The target is a probable phosphoheptose isomerase from a Candidatus Woesearchaeota archaeon, possibly a single domain of it: MEDLILKRINEHKEAIERLSGSKETVQKIAETIIHCYKHDGKVILFGNGGSCSDSMHLATEFVSRYYFNRKSLPAIALTDNVSLTAIGNDYDYEDVFAKQVEGFVKKGDIVIGISTSGNSKNVIKGIEKAKELGGITVAFTGKSGGVLKNKVDICLNVPSNDTPRIQEGYMLAGHIICELVEKELFGK

The starting design is a 65-residue minibinder: SFDYDLDFFARLADSKTFEGNLSILRRVADDLRRQAERDDEARRSLRRLGRRRGLSRIVRFFFDF

Predicted structure:
Amino acid sequence: MEDLILKRINEHKEAIERLSGSKETVQKIAETIIHCYKHDGKVILFGNGGSCSDSMHLATEFVSRYYFNRKSLPAIALTDNVSLTAIGNDYDYEDVFAKQVEGFVKKGDIVIGISTSGNSKNVIKGIEKAKELGGITVAFTGKSGGVLKNKVDICLNVPSNDTPRIQEGYMLAGHIICELVEKELFGK
Amino acid sequence: SFDYDLDFFARLADSKTFEGNLSILRRVADDLRRQAERDDEARRSLRRLGRRRGLSRIVRFFFDF
């Protein structure tokens, strides 16, 4: 029997080591969010399945706090189940994020679409709507980055083909971003 | 805040991927312009950026000097 536990831990380590090549992208995302908050904007996040919970997790790091005791920063994940079921029933599941983006996004807001394949249609439509409204668009992807990579202003493409490793990678990057933003806005 | 935005603009404009940054650059430029309308020191700082080697054409594209 192969040691599956150590194999997966090693795959994580290799993916995280490769993520160092994304340092400039991570910095640009953080700086763009900092600029957004300095000009009274907000962060909107969305994704499917595990990426949905990831969007909620990252949103609360801005709203509550990360390391610093500080005032709330406006961020929201598009996860309201009444909205998701109503839009899915009344329109199409492909529209569940775009319809909410239409209602919440203002010019200059940061919109983060999370799709490990980069090909989730509802995420792509949400990003397209955000761009129409003057939002600055960001994607968290893995694999090739899919269609989404070419639709956003900034794409963080985690260098892995395995969904669990991709999620681990962009959550690490997401926490680093939260720390950079918090430190710049509230640090000494 | 202006110094942060100015430095951010300069780094984006000086990037090899400048064209990929145009929508972000446009947003930051709008905010810099508004601040420069209200603050003489901000205006002077923006003009100094426009005189830096390699950035004068980009600064002129986004600002009316």

The site centres on a target helix bearing K28, E31, T32, I34, H35 and K38, with H39 at its end. Beside it lie K107, G108, D153 and I154. The binder's first helix rests along the target helix, while its second spans from H35 and H39 to D153. Every structure and effect described here comes from a computational model and, though plausible, has not been checked by experiment.

Each trial alters the best design so far, called the template.

## Trial 1: I24->H

The swap I24->H is predicted to impair binding. The binder's I24 packs against target D153 and I154, whereas the histidine variant cannot be placed reliably on the target. A flat, polar ring probably fits less well than a branched hydrocarbon beside the target's isoleucine. The template is unchanged.

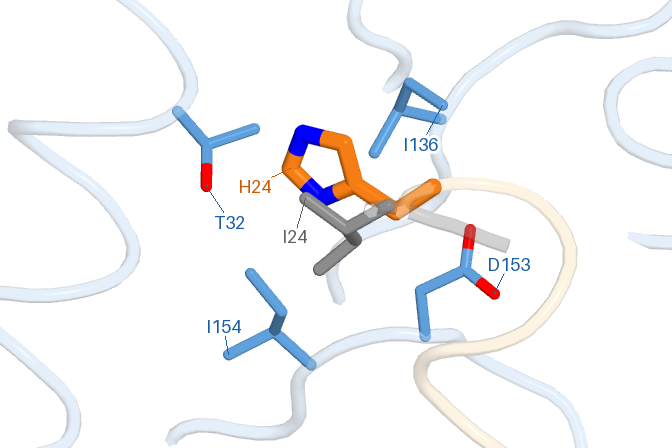
I24->H near target T32, I136, D153 and I154, with the old side chain gray, the new one orange and target residues blue. Dashes in these pictures mark polar contacts in a single prediction; a bond that most other predictions lack is treated as absent in the text.

## Trial 2: S1->Y, Y4->I, L12->M, T17->Q

Together, S1->Y, Y4->I, L12->M and T17->Q are expected to hurt. Binder Y4 lies against target E31, I34, K38 and E184, and L12 against target K28; S1 and T17 only graze the surface. The variant's position is uncertain. Losing the broad ring is a plausible cause, but no swap can be singled out, and none is kept.

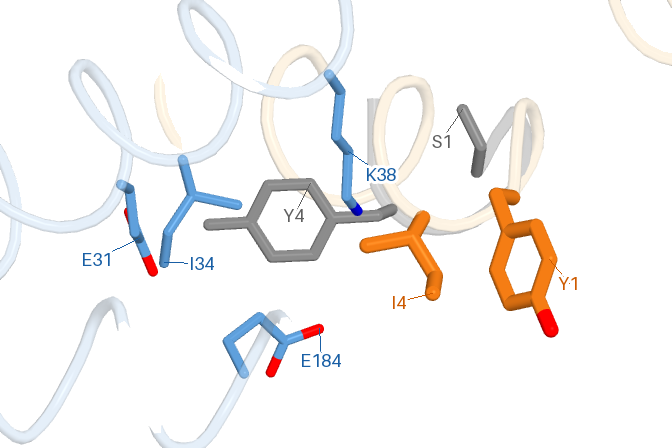
Y4->I and S1->Y with target E31, I34, K38 and E184.

## Trial 3: R11->H, V28->Q

Predicted binding suffers with R11->H and V28->Q. In the template, R11 forms a salt bridge with target E31, and V28 packs on target H35. Histidine is shorter than arginine and mostly neutral, while glutamine makes a nonpolar contact polar. Either could explain why no dependable binding mode emerges. Both are dropped.

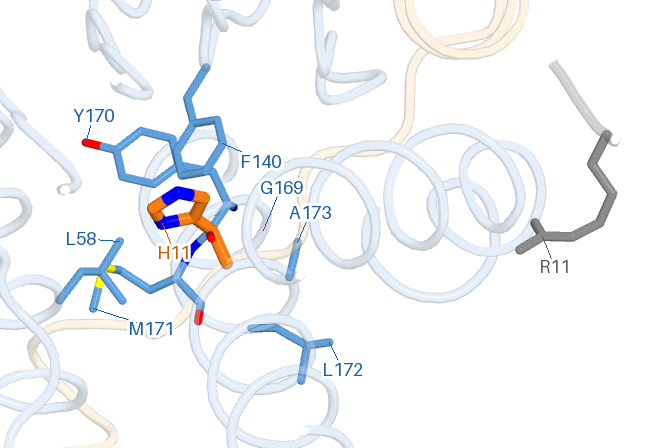
R11->H, overlaid on the template's pose, with target residues including L58, F140, Y170 and M171.

## Trial 4: S23->W

S23->W is expected to hurt. The binder's serine hydrogen-bonds to target D153, and with tryptophan the model finds no convincing arrangement. A rigid, largely nonpolar ring may be unable to serve that carboxylate as the hydroxyl does. Serine stays.

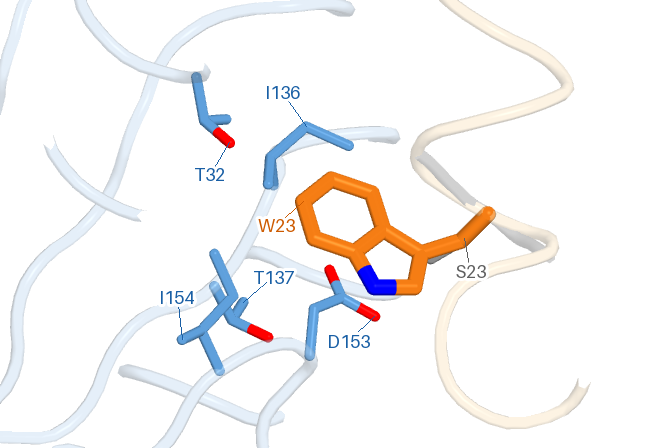
S23->W, overlaid on the template's pose, near target T32, I136, T137, D153 and I154.

## Trial 5: D5->R, G20->V, V28->A, D31->N

Combining D5->R, G20->V, V28->A and D31->N is predicted to impair binding. Binder D5, V28 and D31 surround target H35 and H39, both aspartates making hydrogen bonds, while G20 brushes target D153. The variant has no clear docking position. Removing two acids and trimming the valine may weaken the hold on the histidines, and the set is discarded.

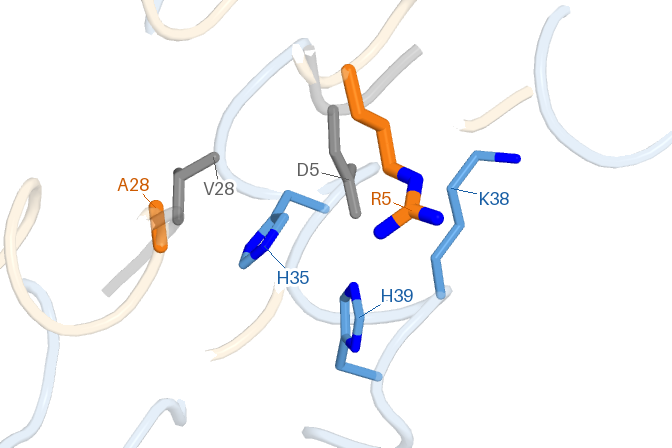
D5->R and V28->A, overlaid on the template's pose, with target H35, K38 and H39.

## Trial 6: Y4->E, D31->T

The pair Y4->E and D31->T is expected to hurt. It alters both the ring covering target I34 and the aspartate bonded to target H35, leaving the complex poorly defined. A glutamate near the target's acidic E31 and E184 could be repelled, though its effect cannot be separated from the threonine's. The template stands.

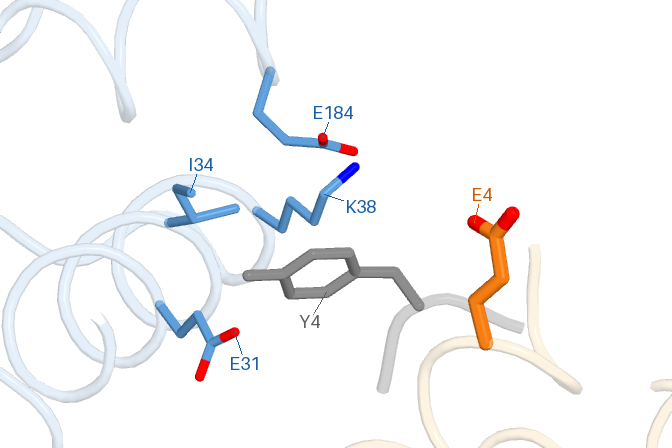
Y4->E, overlaid on the template's pose, among target E31, I34, K38 and E184.

## Trial 7: Q35->H

With Q35->H, predicted binding declines. The binder's Q35 only skims target H39, yet the variant has no trustworthy placement. So marginal a contact does not explain the result, and the swap is set aside.

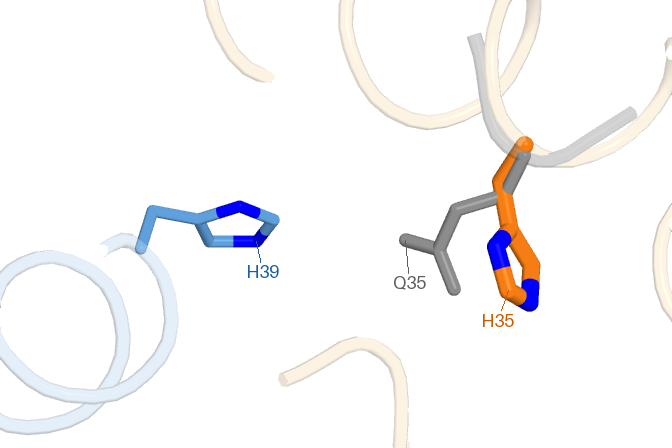
Q35->H, overlaid on the template's pose, beside target H39.

## Trial 8: T17->D

T17->D is predicted to improve binding. This binder loop position just reaches target K28 both before and after, and binder I24 loses its packing on target D153. The contacts therefore do not account for the gain, although a negative charge near the lysine may attract it at a distance. D17 enters the template.

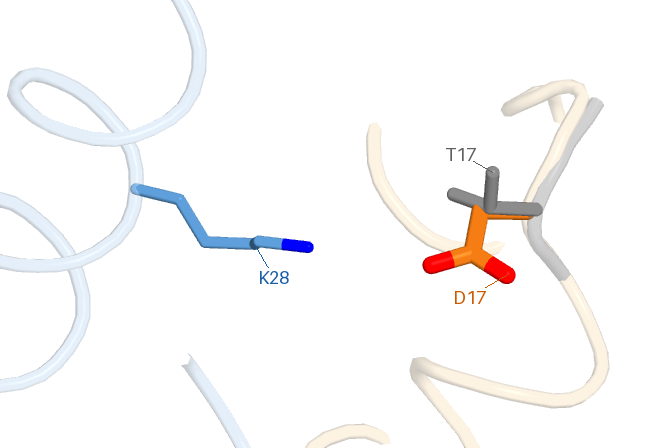
T17->D beside target K28.

## Trial 9: D5->Y, L12->I, I24->K, D31->E

The swaps D5->Y, L12->I, I24->K and D31->E are expected to hurt badly. The original residues hydrogen-bond to target H39 and H35 (D5 and D31) and pack on target K28 and I154 (L12 and I24). No reliable pose remains. Charge at a nonpolar contact and altered hydrogen-bond geometry are both possible causes. None of the four is retained.

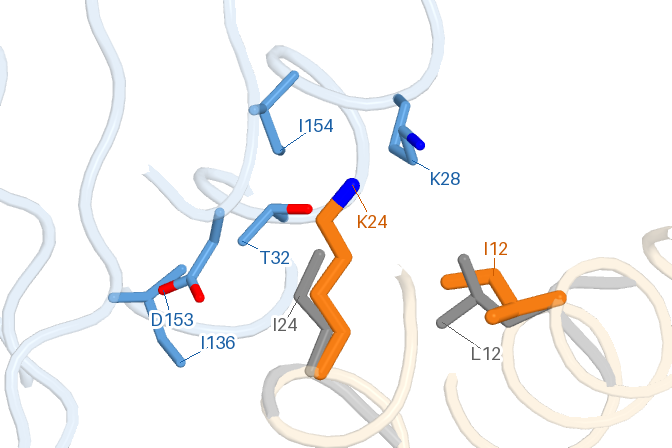
I24->K and L12->I, overlaid on the template's pose, with target K28, T32, I136, D153 and I154.

## Trial 10: F8->T

On its own, F8->T is predicted to impair binding severely. The binder's phenylalanine spreads across target E31, T32 and H35; with threonine, the model cannot settle on a complex. A small, polar side chain presumably leaves this central stretch of helix uncovered. F8 remains.

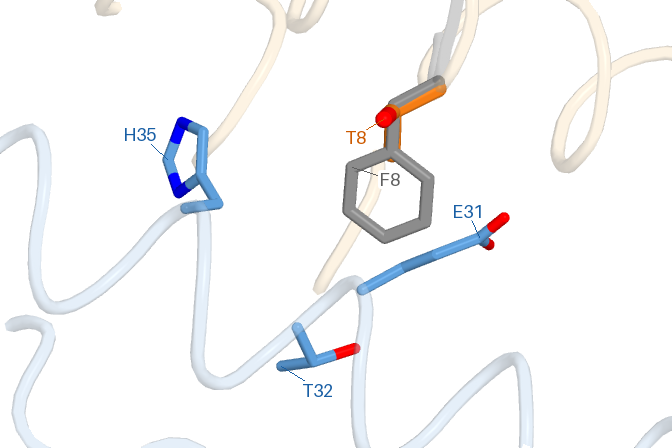
F8->T against target E31, T32 and H35.

## Trial 11: R11->N

R11->N is expected to hurt. The salt bridge to target E31 disappears, and asparagine makes no lasting contact. Binder Y4 gains a hydrogen bond to the E31 backbone and packing on target H35, while binder R27 leaves target G108. The new contacts apparently cannot make up for the arginine's reach and charge, so R11 is kept.

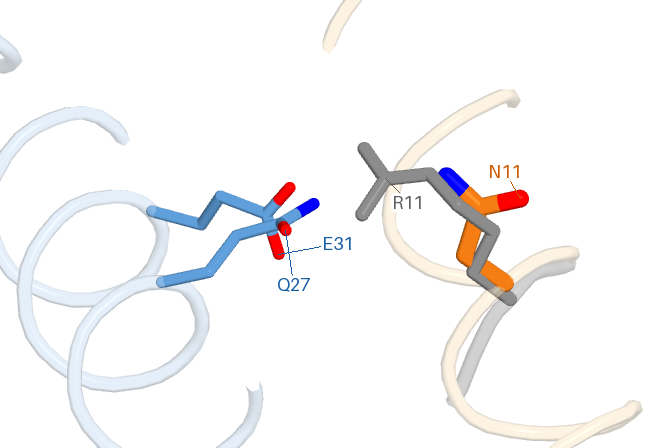
R11->N near target Q27 and E31.

## Trial 12: S23->R, D31->S

A large improvement in binding is predicted for S23->R with D31->S. Where serine offered a hydrogen bond, R23 forms a salt bridge with target D153, bonds to the target's G135 backbone, and packs on D153 and K131 despite the lysine's like charge. Binder I24 regains its contact with D153. Binder S31 keeps the hydrogen bond to target H35 and the packing on H39, but no longer packs on H35.

The richer contacts point to arginine, though neither swap is tested alone. Its flexibility and charge may suit a spot where tryptophan's bulk does not. Both swaps are carried forward.

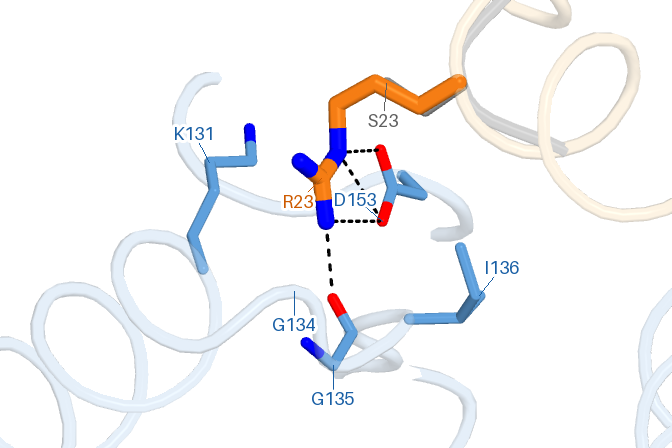
S23->R with target K131, G134, G135, I136 and D153.

## Trial 13: Y4->F

Y4->F is expected to help. In the current template, tyrosine packs on target I34, K38 and E184; phenylalanine keeps these and adds target E31 and H35. Without the hydroxyl, the ring may sit more snugly against the isoleucine and the hydrocarbon parts of its charged neighbours. F4 joins the template.

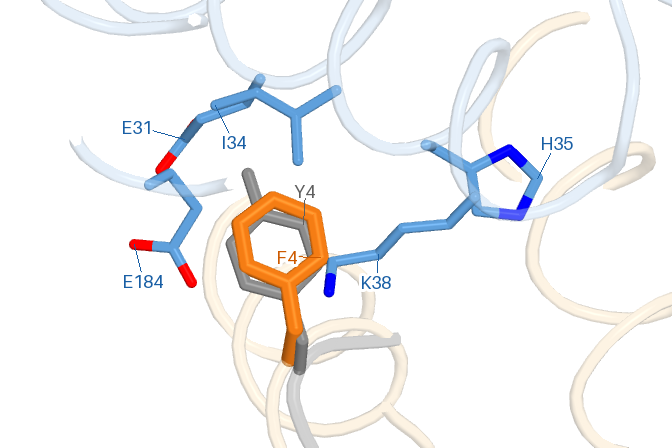
Y4->F among target E31, I34, H35, K38 and E184.

## Trial 14: F18->P, R27->W, Q35->D, L46->I

Taken together, F18->P, R27->W, Q35->D and L46->I are predicted to improve binding. Binder R27 lies against target G108 and the like-charged K107. W27 removes that charge conflict and packs on target T32, H35, C36, G108, I110 and I136, a largely nonpolar patch well suited to an indole ring.

The other three new residues make no persistent target contact. Meanwhile, binder D5 gains a hydrogen bond to target H35, and S31 loses its packing on target H39. Tryptophan is the likeliest contributor, but it is not isolated, and all four swaps are adopted.

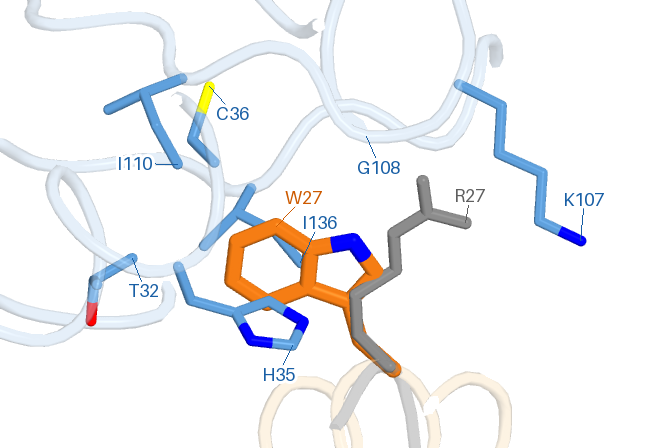
R27->W with target T32, H35, C36, K107, G108, I110 and I136.

## Trial 15: L12->Q

L12->Q is expected to hurt greatly. Leucine packs on target K28, whereas glutamine makes only glancing contact with target E24 and K28. Binder S31 and D35 gain contacts with target H39, but binder R34 comes near the like-charged target K107. The lysine's hydrocarbon stem seems to need a nonpolar partner, so L12 stays.

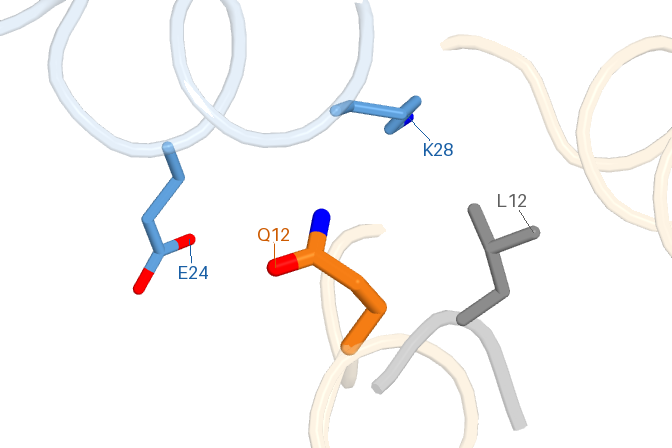
L12->Q near target E24 and K28, with the earlier binder overlaid on the new pose.

## What the target wants

The best design overall comes from trial 14, with a confidently modelled interface and much better predicted binding than the start: SFDFDLDFFARLADSKDPEGNLRILRWVADSLRRDAERDDEARRSIRRLGRRRGLSRIVRFFFDF

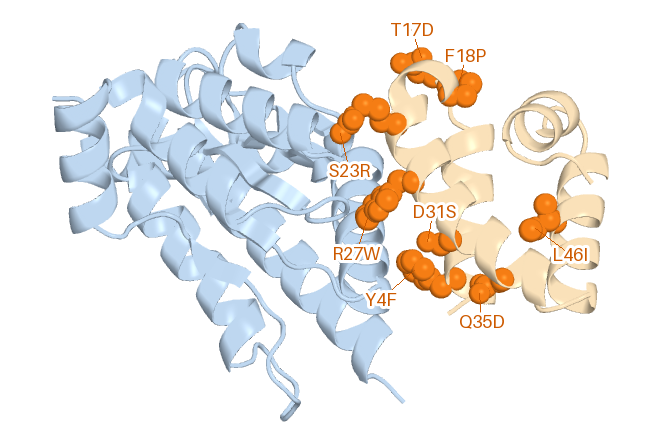
The final complex, with the target pale blue, the binder pale orange and side chains that differ from the start as orange spheres.

Along the target helix, the predictions favor phenylalanine at binder positions 4 and 8, leucine at 12 against target K28, and arginine at 11 to pair with target E31. Aspartate is preferred to threonine at binder position 17.

On the binder's second helix, they favor isoleucine at 24 against target I154 and, with less certainty because each arrives with other swaps, arginine at 23 for target D153 and tryptophan at 27 for the patch around target I110 and I136. Binder D5, V28 and S31 engage the target's histidines, and N21 hydrogen-bonds to target K28, though none is tested singly.

The models argue against polar replacements at binder positions 8, 12 and 24, short neutral side chains at 11, tryptophan at 23 and histidine at 35. Positive charge near target K107 is probably also best avoided.